# Side-chain swaps in a nanobody against a Nocardia MoaD/ThiS protein

The target was a Nocardia protein of the MoaD/ThiS family, a group of small, ubiquitin-like sulfur carriers. The site lay across its β-sheet and reached a short helix and nearby loops. All structures and binding effects described here were computed, and none has been tested by experiment.

Target sequence: MHTVILPAALRVHADGIPKVQCPGSTLDDVISHLTRQYPGIGSRIISADNTIRRFVNIYVDDEDVRSLNGMSTPLQEGATIIILSAVAGG

Starting nanobody: QVQLQESGGGLVQAGGSLRLSCAASGTLSGLIGMGWYRQAPGKEREFVATIFSFGPTDYADSVKGRFTISRDNAKNTVYLQMNSLKPEDTAVYYCAVDRKTGPVPDYWGQGTQVTVSS

Here is the predicted structure of the unmutated complex.
Amino acid sequence: MHTVILPAALRVHADGIPKVQCPGSTLDDVISHLTRQYPGIGSRIISADNTIRRFVNIYVDDEDVRSLNGMSTPLQEGATIIILSAVAGG
Amino acid sequence: QVQLQESGGGLVQAGGSLRLSCAASGTLSGLIGMGWYRQAPGKEREFVATIFSFGPTDYADSVKGRFTISRDNAKNTVYLQMNSLKPEDTAVYYCAVDRKTGPVPDYWGQGTQVTVSS
Repeated sequence: MHTVILPAALRVHADGIPKVQCPGSTLDDVISHLTRQYPGIGSRIISADNTIRRFVNIYVDDEDVRSLNGMSTPLQEGATIIILSAVAGG
Repeated sequence: QVQLQESGGGLVQAGGSLRLSCAASGTLSGLIGMGWYRQAPGKEREFVATIFSFGPTDYADSVKGRFTISRDNAKNTVYLQMNSLKPEDTAVYYCAVDRKTGPVPDYWGQGTQVTVSS
């Protein structure tokens, strides 16, 4: 299980909670689970071609996943995933 | 284990500015970040801003563009620069620290009152 920390702008789509526990072996698995649990979140994080939106930053254990494997980034047990917006989160 | 001391609150006219400080002491290792919450009379405590230990920040939509959170690593202190203040910003502002688990921050300060007059 991993901890996903949501930006304030996305918490309205997750019933106001700031953190969600999600399983998965890769970032893609986690985002898929998060989207099934909270349907409004996925489209705000990823584009239709399954790439991370330009103004969204995702960090796995304090490292930007764009410097890793992007959506294919492997996750160690108990990883912390932080999702942030680089601009206004609308 | 963690002690938080807020300062910098007060009375200010709408359109004015204030800078809040939160000094942290005690056992500080392992924290994800530090941040600010606020509570107006009769309302639930709401998120304002956070700064993560590795640098990035996050803001509530209601304060984006007006408030800036920053950190002085040498002093273990976070700041909230509040510009273009509105009467709606009137609240008790709480410093909080957060760890990896749990739905809410683990440690809170006693709070500092900010009052914005019209």

Residues are numbered sequentially along each chain, not by an antibody scheme. On the target, Ile5, Tyr59, Ile82 and Leu84 formed a hydrophobic patch, with Asp62 at its edge. The nanobody's CDR2 covered this patch and reached Ala8 and Arg11 in the helix, where framework Phe47 also rested. CDR3 met the target's Lys19 and Thr80. Every swap was made in the nanobody, on the best design up to that point, called the current lead.

## Trial 1: Pro56Arg

Pro56 in CDR2 lay against the target's Tyr59 and Leu84. Pro56Arg was a predicted loss for binding, so the starting design remained the current lead. The variant could not be placed reliably on the target. A long, charged side chain probably suited this hydrophobic spot less well than a compact ring.

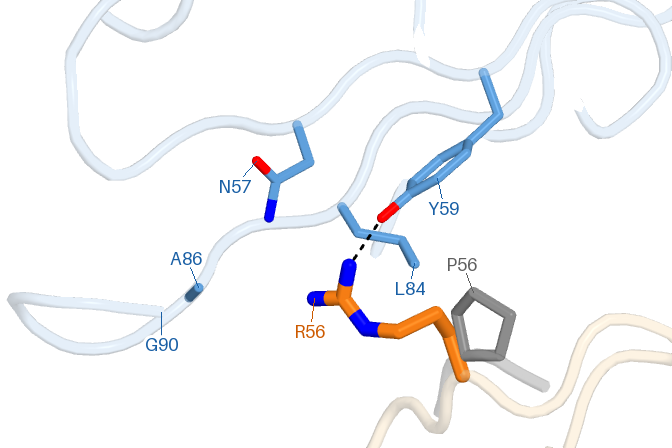
Pro56Arg near the target's Tyr59 and Leu84, with the old side chain gray, the new one orange and target residues blue. These views use one predicted model apiece and draw its polar contacts as dashes; only those that persist from model to model count as bonds in the text.

## Trial 2: Ile32Val, Thr101Leu, Gly102Asn

Ile32 in CDR1 grazed the target's Ile5. In CDR3, Thr101 grazed the target's Lys19, and Gly102 hydrogen-bonded to that lysine through its backbone. With these swaps, predicted affinity held steady, and they were not kept. Val32 still brushed Ile5, Leu101 found no lasting contact, and Asn102 preserved the backbone bond. The side chains at these positions seemed to contribute little.

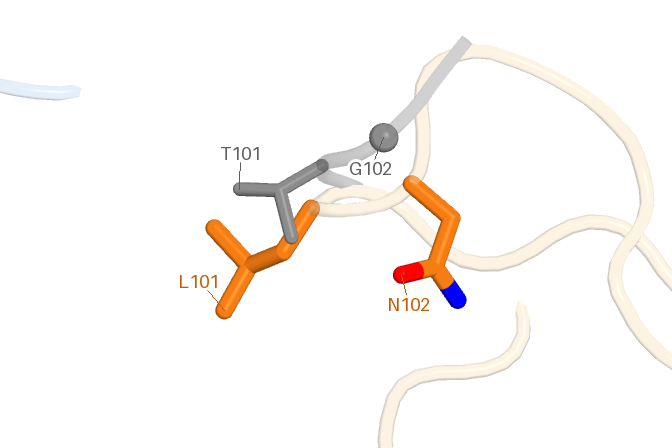
Gly102Asn and Thr101Leu, with no target residue close enough to be drawn.

## Trial 3: Asp98Leu

Asp98 in CDR3 formed a salt bridge with the target's Lys19. For Asp98Leu, modelled affinity showed no real departure from the current lead, and the aspartate stayed. The leucine lightly touched Ile5 and Lys19, while the nanobody's Val104 came to rest against Lys19. Either the salt bridge was worth little or nonpolar contact with the lysine's long stem made up for it.

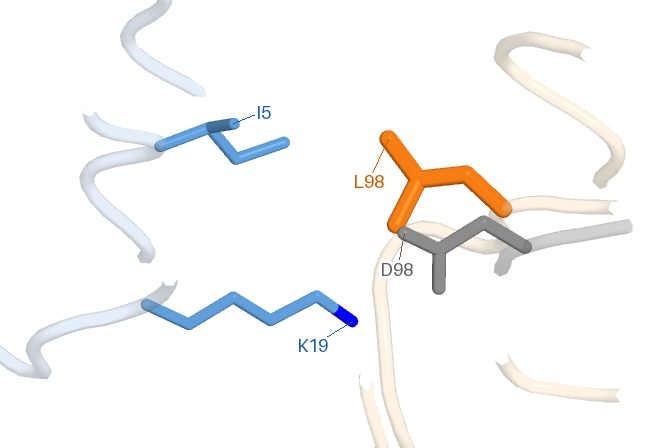
Asp98Leu beside the target's Ile5 and Lys19.

## Trial 4: Pro56Val, Lys100Asn, Pro103Gln

Pro56 sat on the target's Tyr59 and Leu84, Lys100 leaned on and hydrogen-bonded to the target's Thr80, and Pro103 only skimmed the target's Pro18. Where these swaps were made, predicted affinity climbed, and the variant became the current lead.

Val56 kept the proline's partners. Asn100 hydrogen-bonded to both Lys19 and Thr80, and Gln103 lay along Pro18 and Lys19, bonding to the lysine's backbone. Meanwhile, the nanobody's Phe52 lost touch with Leu84, and its Arg99 gave up a backbone bond to Lys19. Neutral amides, which both donate and accept hydrogen bonds, plausibly suited the lysine's surroundings, but no swap could be credited individually.

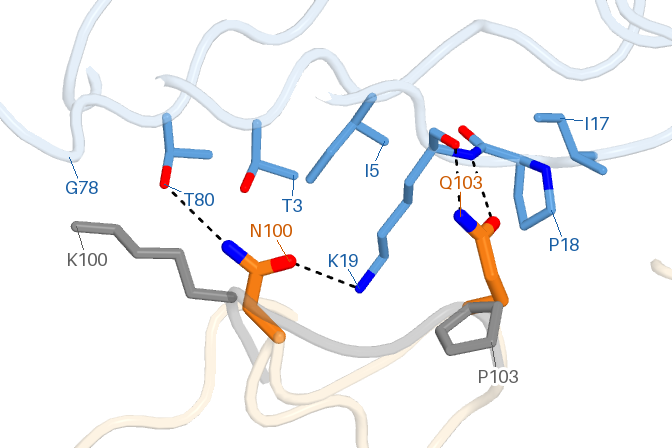
Lys100Asn and Pro103Gln near the target's Pro18, Lys19 and Thr80.

## Trial 5: Asp58Glu

Asp58 in CDR2 nestled against the target's Pro7 and Leu84, hydrogen-bonded to the backbone of Ala8 and formed a salt bridge with Arg11. The Asp58Glu variant was predicted to bind far less tightly than the current lead and was dropped. No dependable binding mode emerged. Since the charge was unchanged, the extra methylene probably carried the carboxylate past its position at the Ala8 backbone.

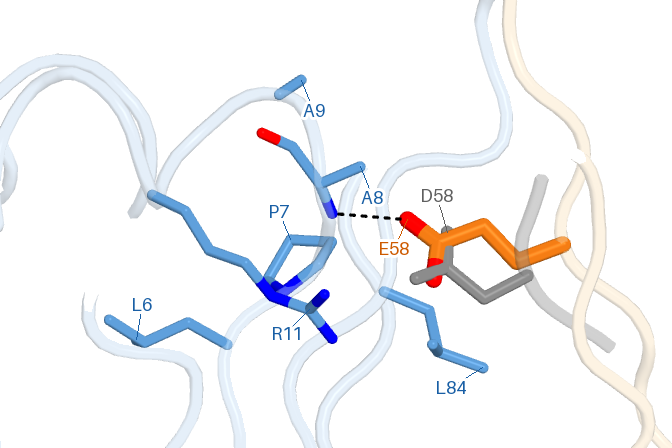
Asp58Glu near the target's Pro7, Ala8, Arg11 and Leu84.

## Trial 6: Ile32Met, Asp98Thr, Asn100Ser

Ile32 brushed the target's Ile5 and Lys19, Asp98 paired with Lys19, and Asn100 linked Lys19 and Thr80. The computed verdict on this combination was strongly detrimental, and the current lead stood. The variant's position on the target was uncertain. Weakening neighboring polar contacts together may have loosened CDR3, though the longer methionine could also have interfered.

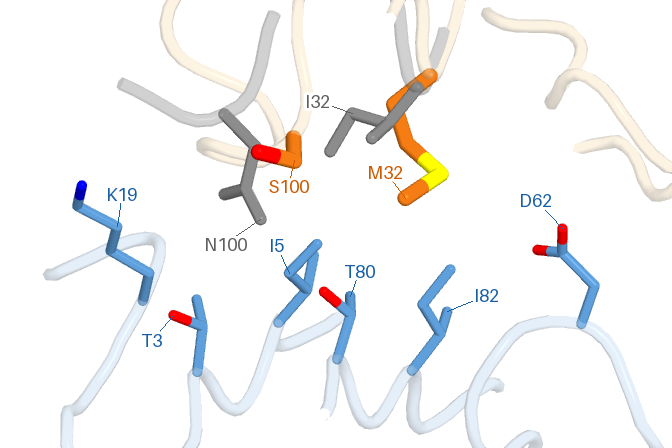
Asn100Ser and Ile32Met with the target's Ile5, Lys19 and Thr80.

## Trial 7: Gln103Ser

Gln103 lay along the target's Pro18 and Lys19 and bonded to the latter's backbone. Gln103Ser was a large predicted loss for binding and was discarded. The model gave no trustworthy complex. Serine was probably too short to supply the same packing and hydrogen bond. The starting design had docked with proline here, however, so the missing bond was unlikely to be the whole explanation.

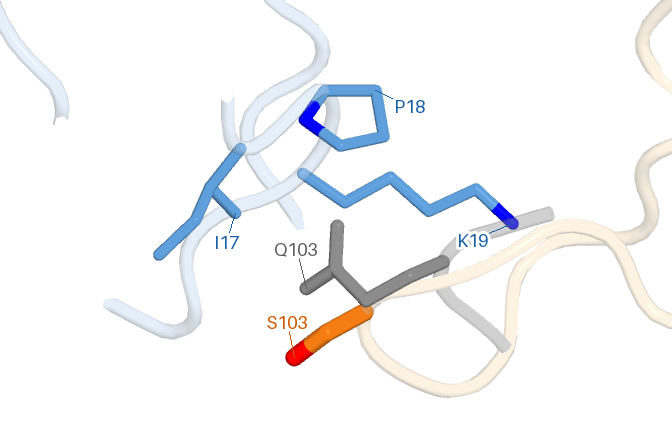
Gln103Ser beside the target's Ile17, Pro18 and Lys19.

## Trial 8: Asp58Met

Asp58 still held the target's Ala8 backbone and Arg11, between Pro7 and Leu84. When it became methionine, predicted affinity fell steeply, and the swap was rejected. The variant found no convincing placement. Methionine could offer nonpolar contact but no good replacement for the carboxylate. Taken with the glutamate result, this suggested a need for a short hydrogen-bond acceptor.

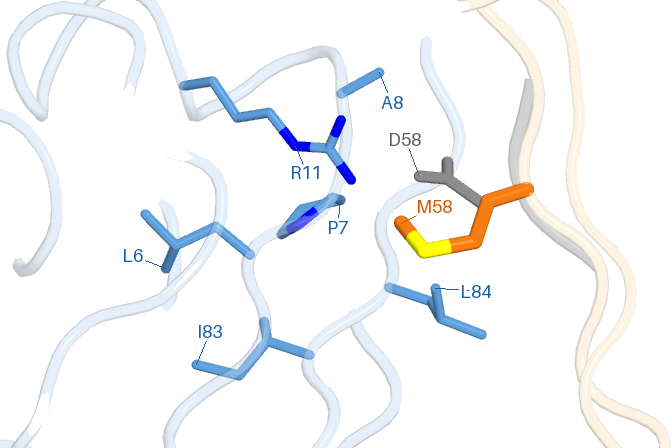
Asp58Met, laid onto the earlier design's pose, near the target's Pro7, Ala8, Arg11 and Leu84.

## Trial 9: Phe54Arg, Val56Phe, Asp58Ile

Phe54 rested on the target's Tyr59, Asp62 and Ile82, Val56 on Tyr59 and Leu84, and Asp58 bonded to Ala8 and Arg11. Modelled affinity for this variant showed a sharp decline from the current lead, which was retained. Its docking was unresolved. Losing Asp58 may have been enough, although added charge at 54 and bulk at 56 could have contributed.

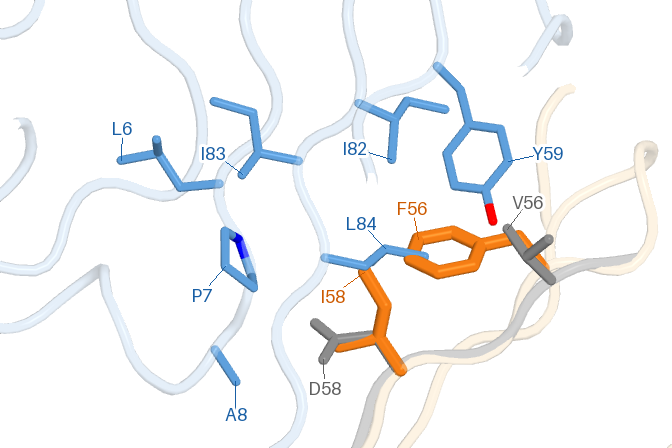
Asp58Ile and Val56Phe, laid onto the earlier design's pose, near the target's Ala8, Tyr59 and Leu84.

## Trial 10: Arg99Leu, Asn100Arg, Gly102Ser

Arg99 had no persistent target contact, Asn100 bonded to the target's Lys19 and Thr80, and the Gly102 backbone bonded to Lys19. With these swaps, predicted affinity dropped a long way, and none was kept. No reliable complex was obtained. Arginine beside Lys19 was a plausible cause, but the starting design had tolerated lysine at 100, so charge alone did not account for it.

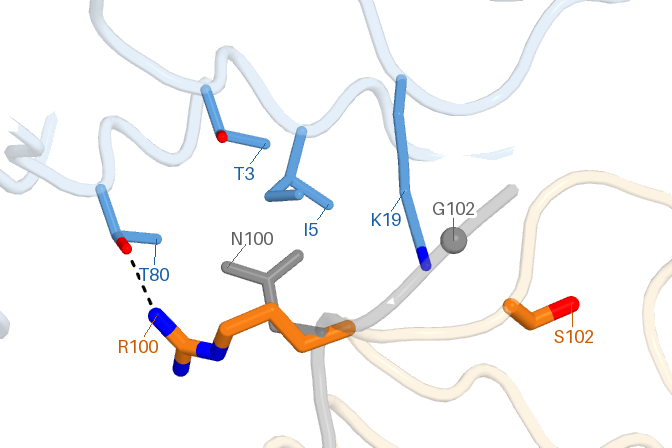
Asn100Arg and Gly102Ser near the target's Lys19 and Thr80.

## Trial 11: Thr57Ser, Asp58Glu, Asn100Ser

Thr57 skimmed the target's Leu84, Asp58 engaged Ala8 and Arg11, and Asn100 joined Lys19 to Thr80. This variant was expected to bind much less tightly than the current lead and was set aside. Its orientation remained in doubt. Asp58Glu had done similar predicted damage alone, so little could be learned about the serines.

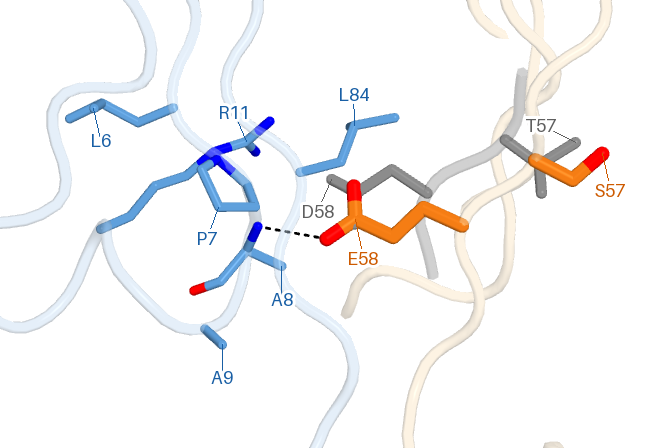
Asp58Glu and Thr57Ser near the target's Ala8, Arg11 and Leu84.

## Trial 12: Phe52Tyr

Phe52 in CDR2 sat against the target's Ile5 and Ile82. The computed verdict on Phe52Tyr was beneficial, and this variant became the current lead. Tyr52 kept Ile82 but left Ile5. The nanobody's Asp61 gained contact with the target's Ala9, and Asp58 lost its salt bridge to Arg11.

The added hydroxyl may have shifted how the nanobody sat, but the contacts did not clearly explain the gain. They did suggest that the Arg11 salt bridge was dispensable.

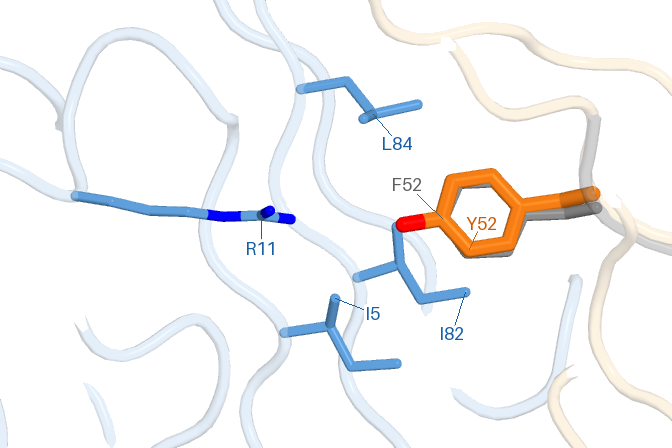
Phe52Tyr with the target's Ile5, Arg11, Ile82 and Leu84.

## Trial 13: Phe54Ser, Asn100Arg, Gln103Pro

Phe54 covered the target's Tyr59, Asp62 and Ile82, while Asn100 and Gln103 gripped the region of Pro18, Lys19 and Thr80. Together the swaps were a heavy predicted loss for binding and were not adopted. The complex could not be modelled with confidence. Removing a large hydrophobic group from CDR2 and the amides from CDR3 probably weakened both halves of the interface.

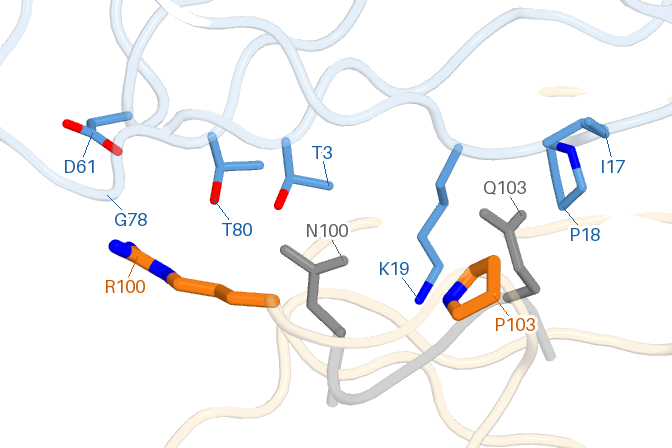
Asn100Arg and Gln103Pro near the target's Pro18, Lys19 and Thr80.

## Trial 14: Tyr52His, Phe54Arg, Asp58Glu

Tyr52 touched the target's Ile82, Phe54 lay on Tyr59, Asp62 and Ile82, and Asp58 bonded to the Ala8 backbone beside Pro7 and Leu84. Once all were replaced, predicted affinity plunged, leaving the current lead in place. There was no credible docking to inspect. Glutamate at 58 was again suspect, and more polar residues over the hydrophobic patch may have added to the cost.

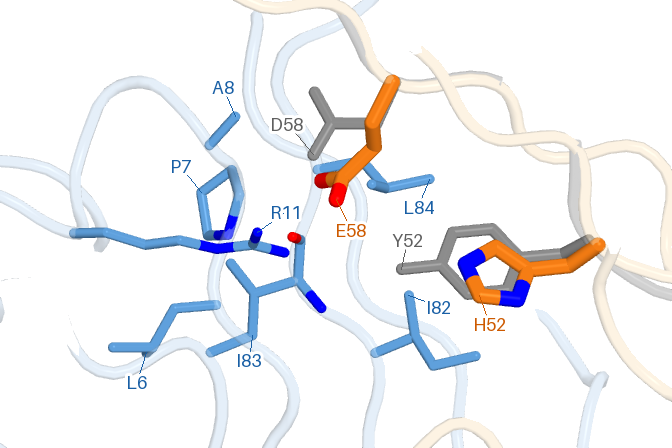
Asp58Glu and Tyr52His, laid onto the earlier design's pose, near the target's Ala8, Ile82 and Leu84.

## Trial 15: Ser53Tyr, Thr57Ile, Asp58Asn

Ser53 and Thr57 only grazed the target's Asp62 and Leu84, respectively, and Asp58 held the Ala8 backbone. Computed affinity fell far below that of the current lead, and the swaps were abandoned. The binding mode was ill defined. Asparagine matches aspartate in size, so the carboxylate itself may have mattered, but the bulkier residues at 53 and 57 clouded that reading.

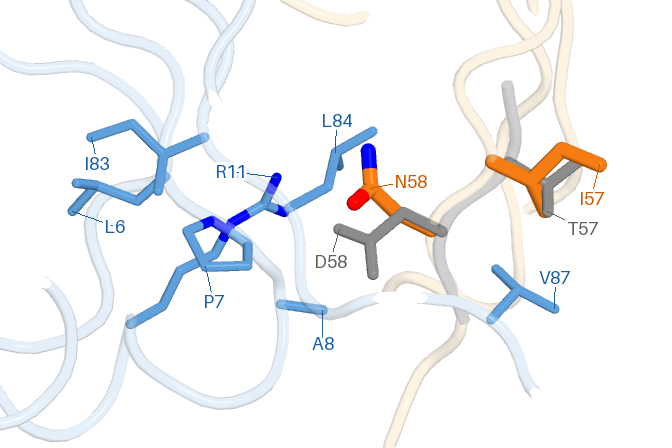
Asp58Asn and Thr57Ile, laid onto the earlier design's pose, near the target's Pro7, Ala8 and Leu84.

## Trial 16: Ser53Arg, Phe54Met, Thr57Asn

Ser53 lay at the fringe of the target's Asp62, Phe54 covered Tyr59, Asp62 and Ile82, and Thr57 brushed Leu84. Where these swaps were made, predicted affinity rose, and the variant became the current lead.

Arg53 reached Asp62, lying against it and forming a salt bridge. Met54 kept Tyr59 and Asp62 but let go of Ile82, and Asn57 remained marginal. The new charge pair was the likeliest source of the gain, with flexible methionine preserving nonpolar cover, though no swap was tested alone.

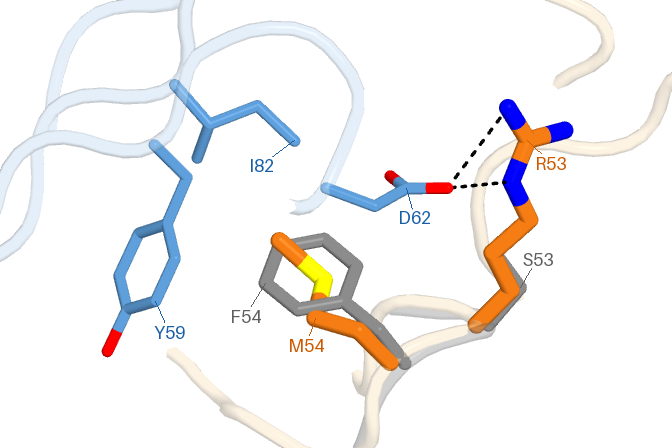
Phe54Met and Ser53Arg with the target's Tyr59, Asp62 and Ile82.

## Trial 17: Asn57Ser, Asp58Arg, Tyr59Asn

Asn57 skimmed the target's Leu84, Asp58 touched Leu84 and bonded to the Ala8 backbone, and the nanobody's own Tyr59 grazed Ala8. The variant was predicted to bind far less tightly than the current lead and was not kept. It had no well-supported placement. Arginine at 58 probably forfeited the backbone bond and brought positive charge near the target's Arg11, although the neighboring swaps may have shared the blame.

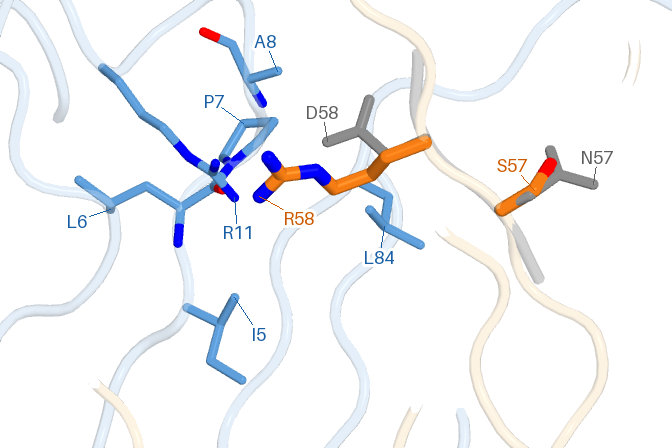
Asp58Arg and Asn57Ser, laid onto the earlier design's pose, near the target's Ala8, Arg11 and Leu84.

## The final design

The best design was the one from trial 16, carrying Phe52Tyr, Ser53Arg, Phe54Met, Pro56Val, Thr57Asn, Lys100Asn and Pro103Gln. It was predicted to bind far better than the starting nanobody, and its interface was modelled with confidence.

Final sequence: QVQLQESGGGLVQAGGSLRLSCAASGTLSGLIGMGWYRQAPGKEREFVATIYRMGVNDYADSVKGRFTISRDNAKNTVYLQMNSLKPEDTAVYYCAVDRNTGQVPDYWGQGTQVTVSS

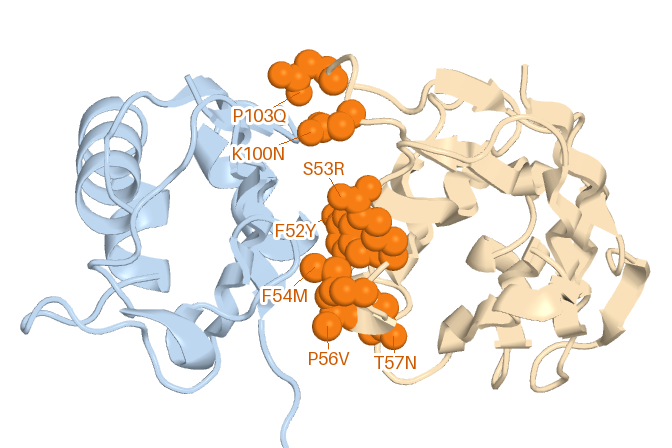
The final complex, with the target pale blue, the nanobody pale orange and side chains that differ from the start as orange spheres.

## What this target wants from a binder

At the target's helix, the predictions favored the nanobody's Asp58, bonded to the Ala8 backbone, with Phe47 also resting on Ala8. The fit of this short carboxylate seemed to matter more than its salt bridge to Arg11.

Over the sheet, they favored tyrosine at nanobody position 52 against the target's Ile82, a sizeable nonpolar residue at 54 against Tyr59, and a compact one at 56 between Tyr59 and Leu84. Arginine at 53, paired with the target's Asp62, belonged to a favorable combination.

Around the target's Pro18, Lys19 and Thr80, they favored the amides Asn100 and Gln103, supported by the backbone at 102. Asp98 paired with Lys19 but could give way to leucine, and positions 32, 101 and 102 tolerated the one set of swaps that changed them together.

The predictions argued most clearly against replacing Asp58, even with glutamate, shortening Gln103 to serine, or putting arginine at 56. Arginine or serine at 54 or 100 also looked unfavorable, though these appeared only alongside other swaps.